User: The target is a toxin from Gammaproteobacteria.

Target sequence: MSEYRLSEAAEQDLRDMYEFGFREFGELQADQFYNKLFDRIELMIDSPMLGKAADEIYPGLRRFEFTPYVVFYQIKDYGIYVLRLLRQSQIVKARHFETSLESDS

Starting nanobody, numbered sequentially along the chain: EVQLQASGGGFVQPGGSLRLSCAASGYLGGYPYMGWFRQAPGKEREFVSAIKRSSSGETYYADSVKGRFTISRDNSKNTVYLQMNSLRAEDTATYYCAPLLYPSRRGSPVGYDYWGQGTQVTVSS

Co-folded model of the target and the binder:
Amino acid sequence: MSEYRLSEAAEQDLRDMYEFGFREFGELQADQFYNKLFDRIELMIDSPMLGKAADEIYPGLRRFEFTPYVVFYQIKDYGIYVLRLLRQSQIVKARHFETSLESDS
Amino acid sequence: EVQLQASGGGFVQPGGSLRLSCAASGYLGGYPYMGWFRQAPGKEREFVSAIKRSSSGETYYADSVKGRFTISRDNSKNTVYLQMNSLRAEDTATYYCAPLLYPSRRGSPVGYDYWGQGTQVTVSS
Repeated sequence: MSEYRLSEAAEQDLRDMYEFGFREFGELQADQFYNKLFDRIELMIDSPMLGKAADEIYPGLRRFEFTPYVVFYQIKDYGIYVLRLLRQSQIVKARHFETSLESDS
Repeated sequence: EVQLQASGGGFVQPGGSLRLSCAASGYLGGYPYMGWFRQAPGKEREFVSAIKRSSSGETYYADSVKGRFTISRDNSKNTVYLQMNSLRAEDTATYYCAPLLYPSRRGSPVGYDYWGQGTQVTVSS
């Protein structure tokens, strides 16, 4: 019933995060951080309201912190749709999400 | 750019064995896993198995293949293998390999970019 899906942009964000972590901290630490992130995503599937509303950035957007990143998502009938993973230091604007929206053919 | 080449398929009788290989060329950065998928005629592509690229080598299997299939890789981390034992007619499919962000548990089992040509496995008496 409950599942997560990733936008193409979120997929690229995750690849960038893993590669950065691998390069800066090595494979072991990159793997540990990555696994903890997916543990948190699975928690959010079960309790999607634990994150915070971010409607001021884009209507229907929600977020949760995973330092030094923020994960942006929407609640869907199937669970959650992850739109982006951005660093906390980034200036976040609506355009970051316009190409990540799930297509309703 | 990553290119994946699956090979080792063939025709085999029920109860038989085959070993598939997947050779990757190019940069696999950002994808912590390599995995096997299969697609039978008239069915959707389904997850078979995955192995983590890290030294831990953590493995994952679909319930339908546990105990019969074994995923492994060589020391280069650019080649993975799928040892398929005790093959059954329902294992007949085209087998694909792909890099993965995370093995399918509660998420879509796709890496977006690659399925390649795959390799055909046919199990028939």

Expert: All structures and binding effects here are computed predictions that only experiments could confirm.

User: What happens with Y27D in CDR1 and Y102R in CDR3?

Expert: The mutant is predicted to bind more tightly and becomes the running best. The binder's Tyr27 gives up a hydrogen bond to the target's Glu19, while Asp27 forms a salt bridge and a backbone hydrogen bond with the target's Arg15. Like the tyrosine it replaces, Arg102 rests against the target's Phe38, but it adds a hydrogen bond to Asn35 and a salt bridge to Asp39. Both changes pair opposite charges, and either could account for the gain.

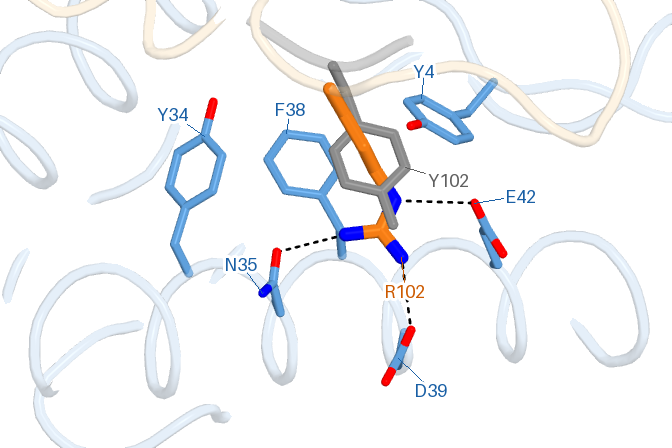
Y102R near the target's Tyr34, Asn35, Phe38 and Asp39, with the old side chain gray, the new one orange and target residues blue. Throughout, dashed lines are the polar contacts of just the one model drawn; a bond that most other predictions lack is treated as absent in the text.

User: With those carried forward, what about Y31Q and Y33K in CDR1?

Expert: Computed binding goes down sharply, and no reliable pose emerges. In the running best, the binder's Tyr31 hydrogen bonds to the target's Glu11 and lies against Glu11 and Arg15, while Tyr33 only grazes the target's Asn35. Losing the ring at 31 is a plausible cause, though Lys33 may contribute.

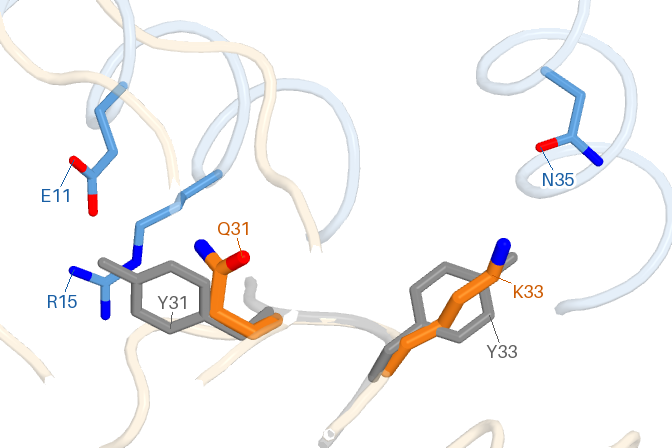
Y31Q and Y33K laid onto the earlier pose, beside the target's Glu11, Arg15 and Asn35.

User: And Y31F with Y112F in CDR3?

Expert: Predicted binding is about the same, so the running best stays. Without the hydroxyl, Phe31 loses the hydrogen bond to the target's Glu11 but still packs against Glu11 and Arg15. Phe112 settles against Glu11, which Tyr112 only brushes, and the binder's Asp27 loses its salt bridge. The ring at 31 seems to matter more than its hydroxyl, unless Phe112 is compensating.

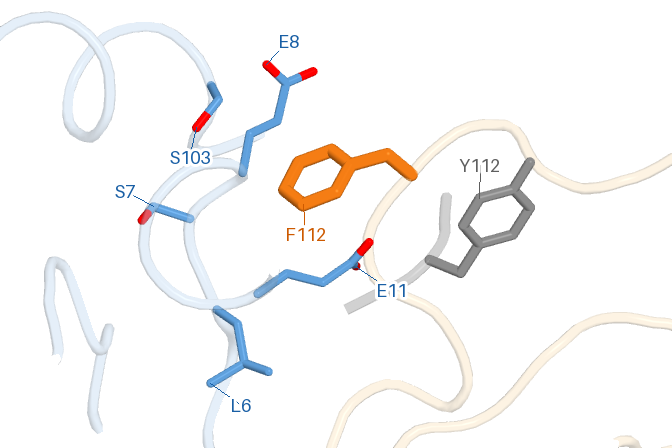
Y112F with the target's Leu6, Ser7, Glu8 and Glu11.

User: How does R102H with S108A, both in CDR3, compare?

Expert: This mutant is predicted to bind more weakly. His102 sits against the target's Tyr34 and Phe38 but, being shorter and mostly neutral, makes neither of arginine's links to Asn35 and Asp39. Ala108 has no hydroxyl and drops serine's hydrogen bond to the target's Glu3. The binder's Asp27 and Gly29 also let go of the target's Arg15, so the losses extend to CDR1.

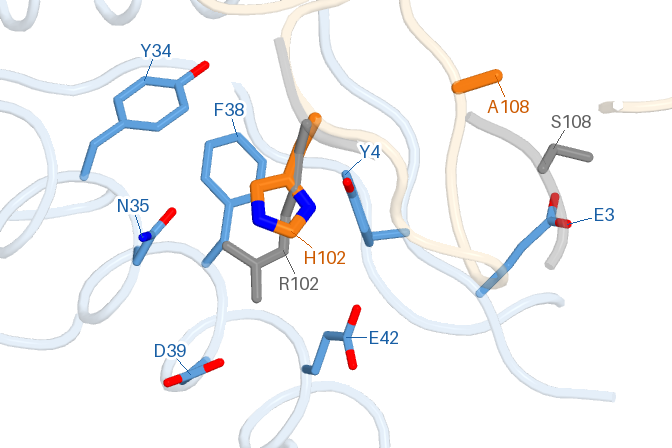
R102H and S108A near the target's Glu3, Tyr34, Asn35, Phe38 and Asp39.

User: What if G57S in CDR2 comes with R102Y?

Expert: Computed binding goes down. Position 57 has no lasting contact with the target as either residue. Tyr102 keeps the packing on the target's Phe38 but loses the bonds to Asn35 and Asp39, and the binder's Asp27 and Gly29 again release the target's Arg15. This suggests that arginine offers more here than an aromatic ring, although Ser57 could act indirectly.

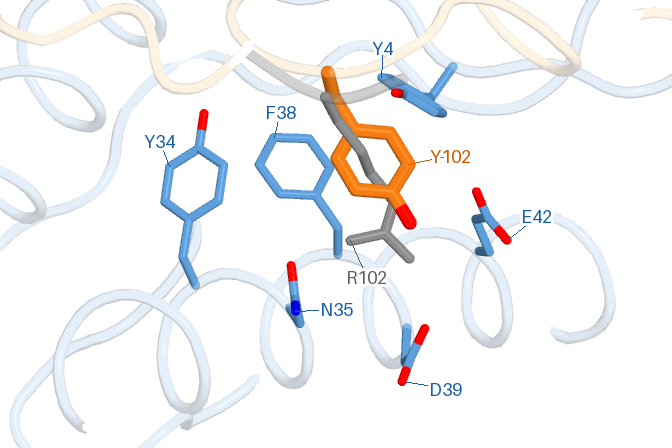
R102Y beside the target's Asn35, Phe38 and Asp39.

User: What do L101Y and S108E do in CDR3?

Expert: Predicted binding is far weaker, with no dependable pose. The binder's Leu101 packs against the target's Glu11 and hydrogen bonds through its backbone to Tyr34, and a rigid tyrosine ring may not fit there. Glu108 also puts a negative charge where serine bonds to the target's acidic Glu3. The two effects cannot be separated.

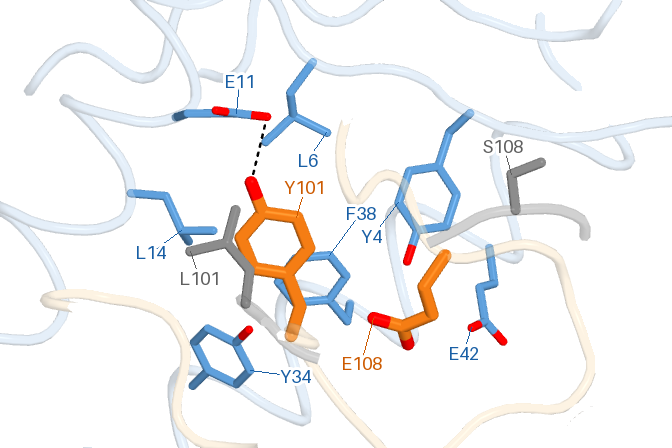
L101Y and S108E among the target's Tyr4, Leu6, Glu11, Leu14 and Tyr34.

User: How about L101V with R102S?

Expert: Computed binding falls steeply, and the model cannot place the binder with confidence. Valine is shorter than leucine and branches nearer the backbone, so it may pack poorly against the target's Glu11. Serine is probably too small to cover the target's Phe38 or reach Asp39 as Arg102 does.

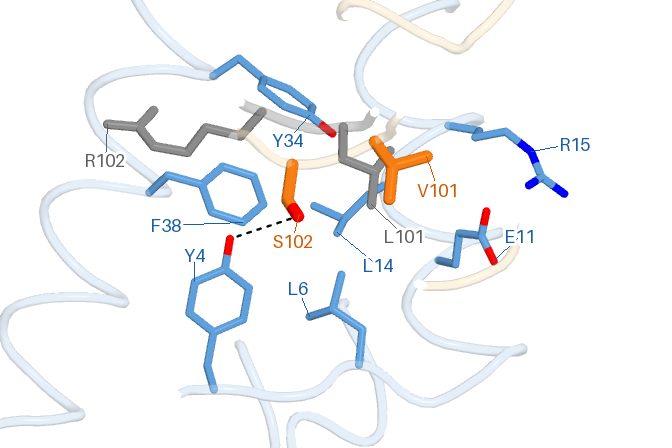
L101V and R102S near the target's Glu11, Leu14, Tyr34 and Phe38.

User: What comes of Y31W and Y33F?

Expert: The mutant is predicted to bind much more weakly. Trp31 still leans on the target's Arg15 but loses both the packing and the hydrogen bond with Glu11. Phe33 lacks even tyrosine's faint contact with the target's Asn35. The binder's Asp27 also detaches from Arg15, and its Arg102 from Asn35. The larger ring at 31 may be shifting the loop.

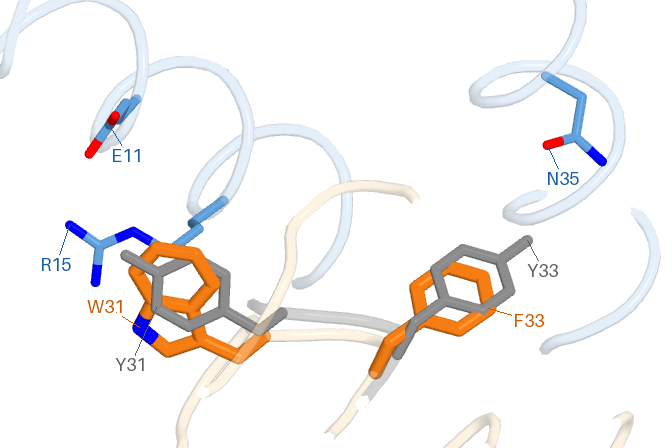
Y31W and Y33F with the target's Glu11, Arg15 and Asn35.

User: And R102Q with S108G?

Expert: Computed binding is essentially unchanged, and the running best stands. Gln102 packs against the target's Tyr34 and Phe38 without bonding to Asn35 or Asp39, and Gly108 loses the link to Glu3. However, the binder's Arg105 moves in, resting on the target's Phe38 and Glu42 and taking over the salt bridge to Asp39. A neighbor can apparently supply the positive charge this acidic patch favors.

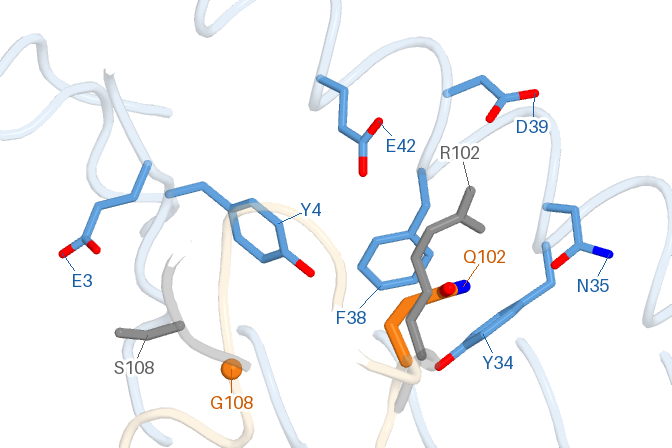
R102Q and S108G near the target's Glu3, Tyr34, Phe38, Asp39 and Glu42.

User: What is the effect of G29Q in CDR1 plus L101W?

Expert: A large drop in binding is predicted, and no trustworthy pose is found. The binder's Gly29 hydrogen bonds through its backbone to the target's Arg15, perhaps in a shape that suits glutamine poorly. Tryptophan may also crowd the site by the target's Glu11 and Tyr34 that Leu101 occupies.

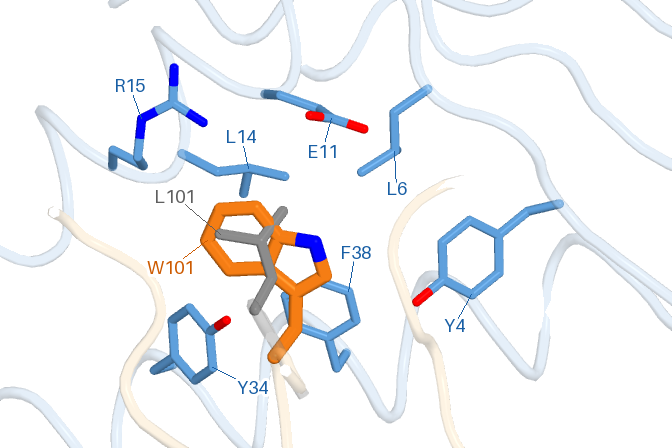
L101W among the target's Glu11, Leu14, Arg15, Tyr34 and Phe38.

User: What about S56P in CDR2 with R102L?

Expert: Computed binding goes down a long way, leaving the pose uncertain. Proline removes the hydrogen bond from Ser56 to the target's Glu27 and stiffens the loop. Leucine might cover the target's Phe38 but has no polar group for Asn35 or Asp39. Either change could be responsible.

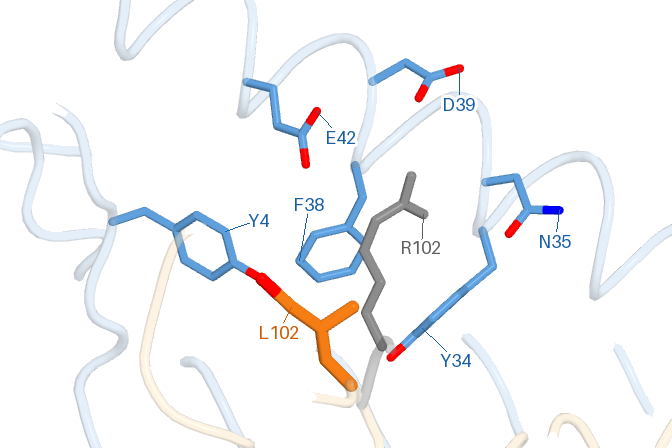
R102L beside the target's Asn35, Phe38 and Asp39.

User: How do S108D and V110G in CDR3 fare?

Expert: This mutant is predicted to bind more tightly, making it the running best. In place of serine's bond to the target's Glu3, Asp108 forms a backbone-to-backbone hydrogen bond with Tyr4 and packs against Tyr4 and Leu6. Val110 lies on the target's Arg5 and Leu6, whereas Gly110 only skims Glu11. Removing valine may free the loop to settle along the target's strand. The gain comes even though Asp108 sits near the like-charged Glu11, Asp27 loses its salt bridge and Arg102 loses its bond to Asn35.

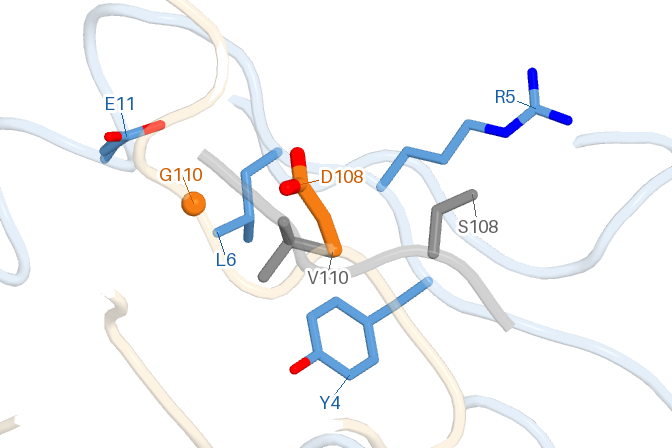
S108D and V110G by the target's Tyr4, Arg5, Leu6 and Glu11, with the old binder laid onto the new pose.

User: Building on that, what do D27Y and Y31T do?

Expert: Predicted binding weakens greatly, and no convincing pose remains. Tyr27 would relieve the repulsion between the binder's Asp27 and the target's Glu19, and the starting design docks with tyrosine there. Suspicion therefore falls more on Thr31, which is probably too short to replace tyrosine's bond to the target's Glu11 and its packing on Arg15.

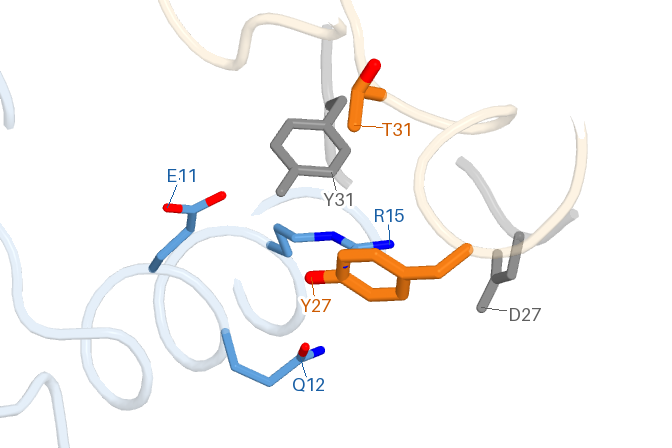
D27Y and Y31T laid onto the earlier pose, near the target's Glu11, Gln12 and Arg15.

User: And L101W paired with R105K in CDR3?

Expert: Computed binding goes down markedly. Leu101 touches the target's Glu11 and Leu14, and Trp101 extends this to Arg15, Tyr34 and Phe38 while keeping the backbone bond to Tyr34. Yet the binder's Gly29 loses its bond to Arg15, and neither arginine nor lysine at 105 holds the target steadily. The broader contact may reflect crowding, which would fit the other mutants with rings at 101.

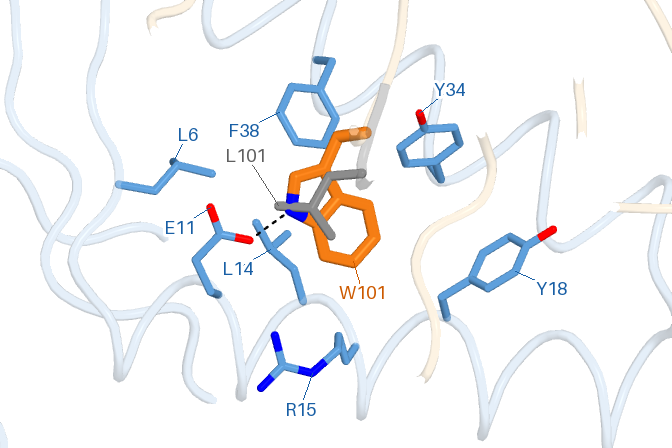
L101W surrounded by the target's Glu11, Leu14, Arg15, Tyr34 and Phe38.

User: What happens with G107D and D113E in CDR3?

Expert: The mutant is predicted to bind far more weakly. Locally little differs: position 107 still grazes the target's Tyr4, and 113 remains near the like-charged Glu8. But the binder's Arg106 loses its packing on the target's Ile45 and its salt bridge to Asp46, and Tyr31 loses its bond to Glu11. Glycine at 107 may permit a turn that positions Arg106, although Glu113 could share the blame.

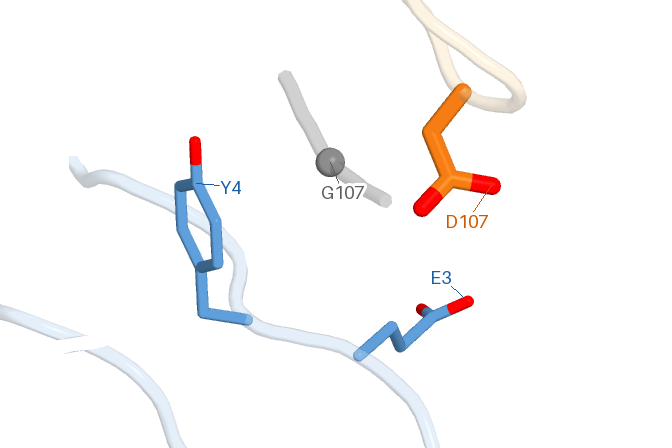
G107D near the target's Glu3 and Tyr4, with the old binder laid onto the new pose.

User: How about Y33F with Y112R?

Expert: Computed binding goes up, and this mutant becomes the running best. Neither position is in steady contact with the target before or after, though the binder's Arg102 regains its hydrogen bond to the target's Asn35. The contacts do not really explain the gain, but extra positive charge may suit this acidic surface. Since Phe33 is tolerated here, Trp31 looks the likelier cause of the earlier drop with Y31W and Y33F.

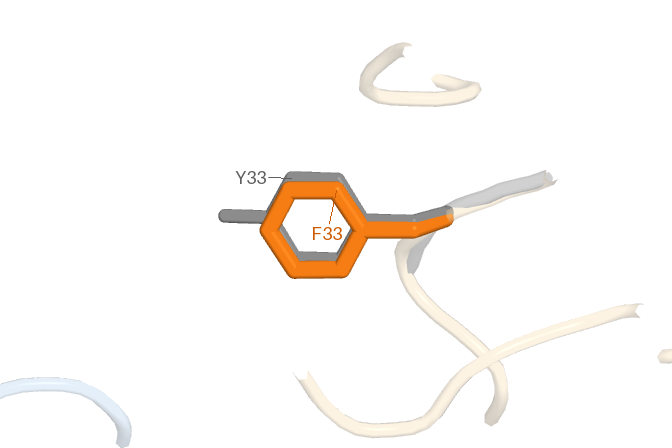
Y33F, with no target residue close enough to be drawn.

User: From there, what do G30V in CDR1 and G107A do?

Expert: Much weaker binding is predicted, with no reliable pose. The binder's Gly30 lightly touches the target's Arg15, Tyr18 and Glu19, and Gly107 brushes Glu3 and Tyr4. Side chains there may clash or forbid backbone angles open to glycine. That fits the result with Asp107, but neither position is tested alone.

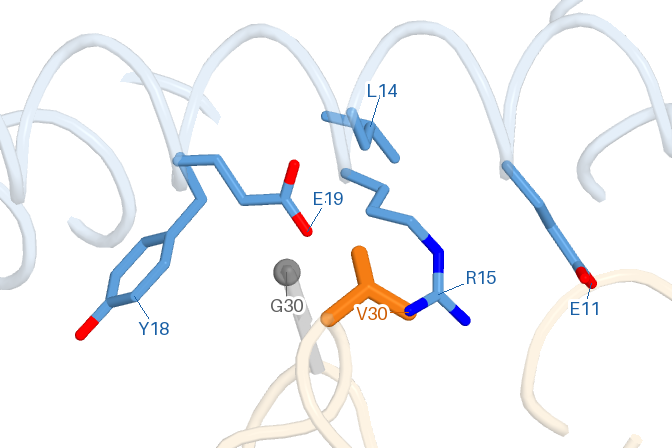
G30V beside the target's Arg15, Tyr18 and Glu19.

User: Which design is best overall?

Expert: It is the one carrying Y27D, Y33F, Y102R, S108D, V110G and Y112R. It is predicted to bind far more tightly than the start, with a confidently modelled interface.

Final sequence: EVQLQASGGGFVQPGGSLRLSCAASGDLGGYPFMGWFRQAPGKEREFVSAIKRSSSGETYYADSVKGRFTISRDNSKNTVYLQMNSLRAEDTATYYCAPLLRPSRRGDPGGRDYWGQGTQVTVSS

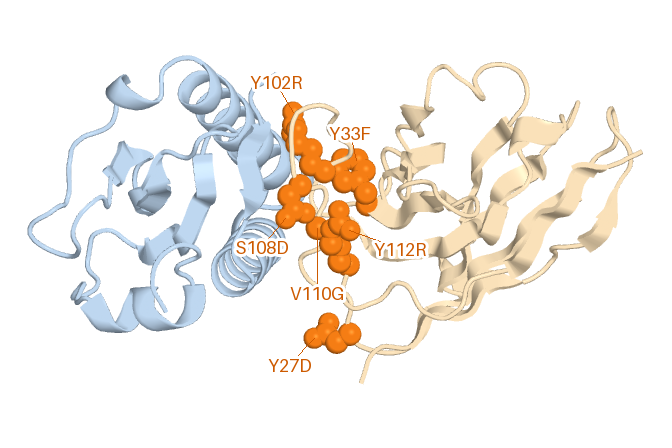
The final complex, with the target pale blue, the binder pale orange and side chains that differ from the start as orange spheres.

User: So what does this target want from a binder?

Expert: The predictions favor a close fit against its helices and a CDR3 backbone that bonds to its N-terminal strand. In CDR1, they favor tyrosine or phenylalanine at 31 against the target's Glu11 and Arg15, backbone bonds from Asp27 and Gly29 to Arg15, and Pro32 against the target's Tyr18 and Tyr34. In CDR2, Lys52 pairs with the target's Glu27 and Asp31, and Ser54 bonds to that same glutamate.

In CDR3, they favor leucine at 101 against the target's Glu11 and Leu14, and a long polar side chain at 102, preferably arginine, by Asn35 and Phe38. The binder's Arg106 ties the target's Ser2 and Tyr4 to Ile45 and Asp46, while Asp108, accompanied by Gly110, lies along Tyr4, Arg5 and Leu6.

The predictions disfavor rings or valine at 101, tryptophan or non-aromatic residues at 31, serine or leucine at 102, and replacing the glycines at 29, 30 and 107. Because every mutant pairs two changes, these preferences are inferred from the overall pattern.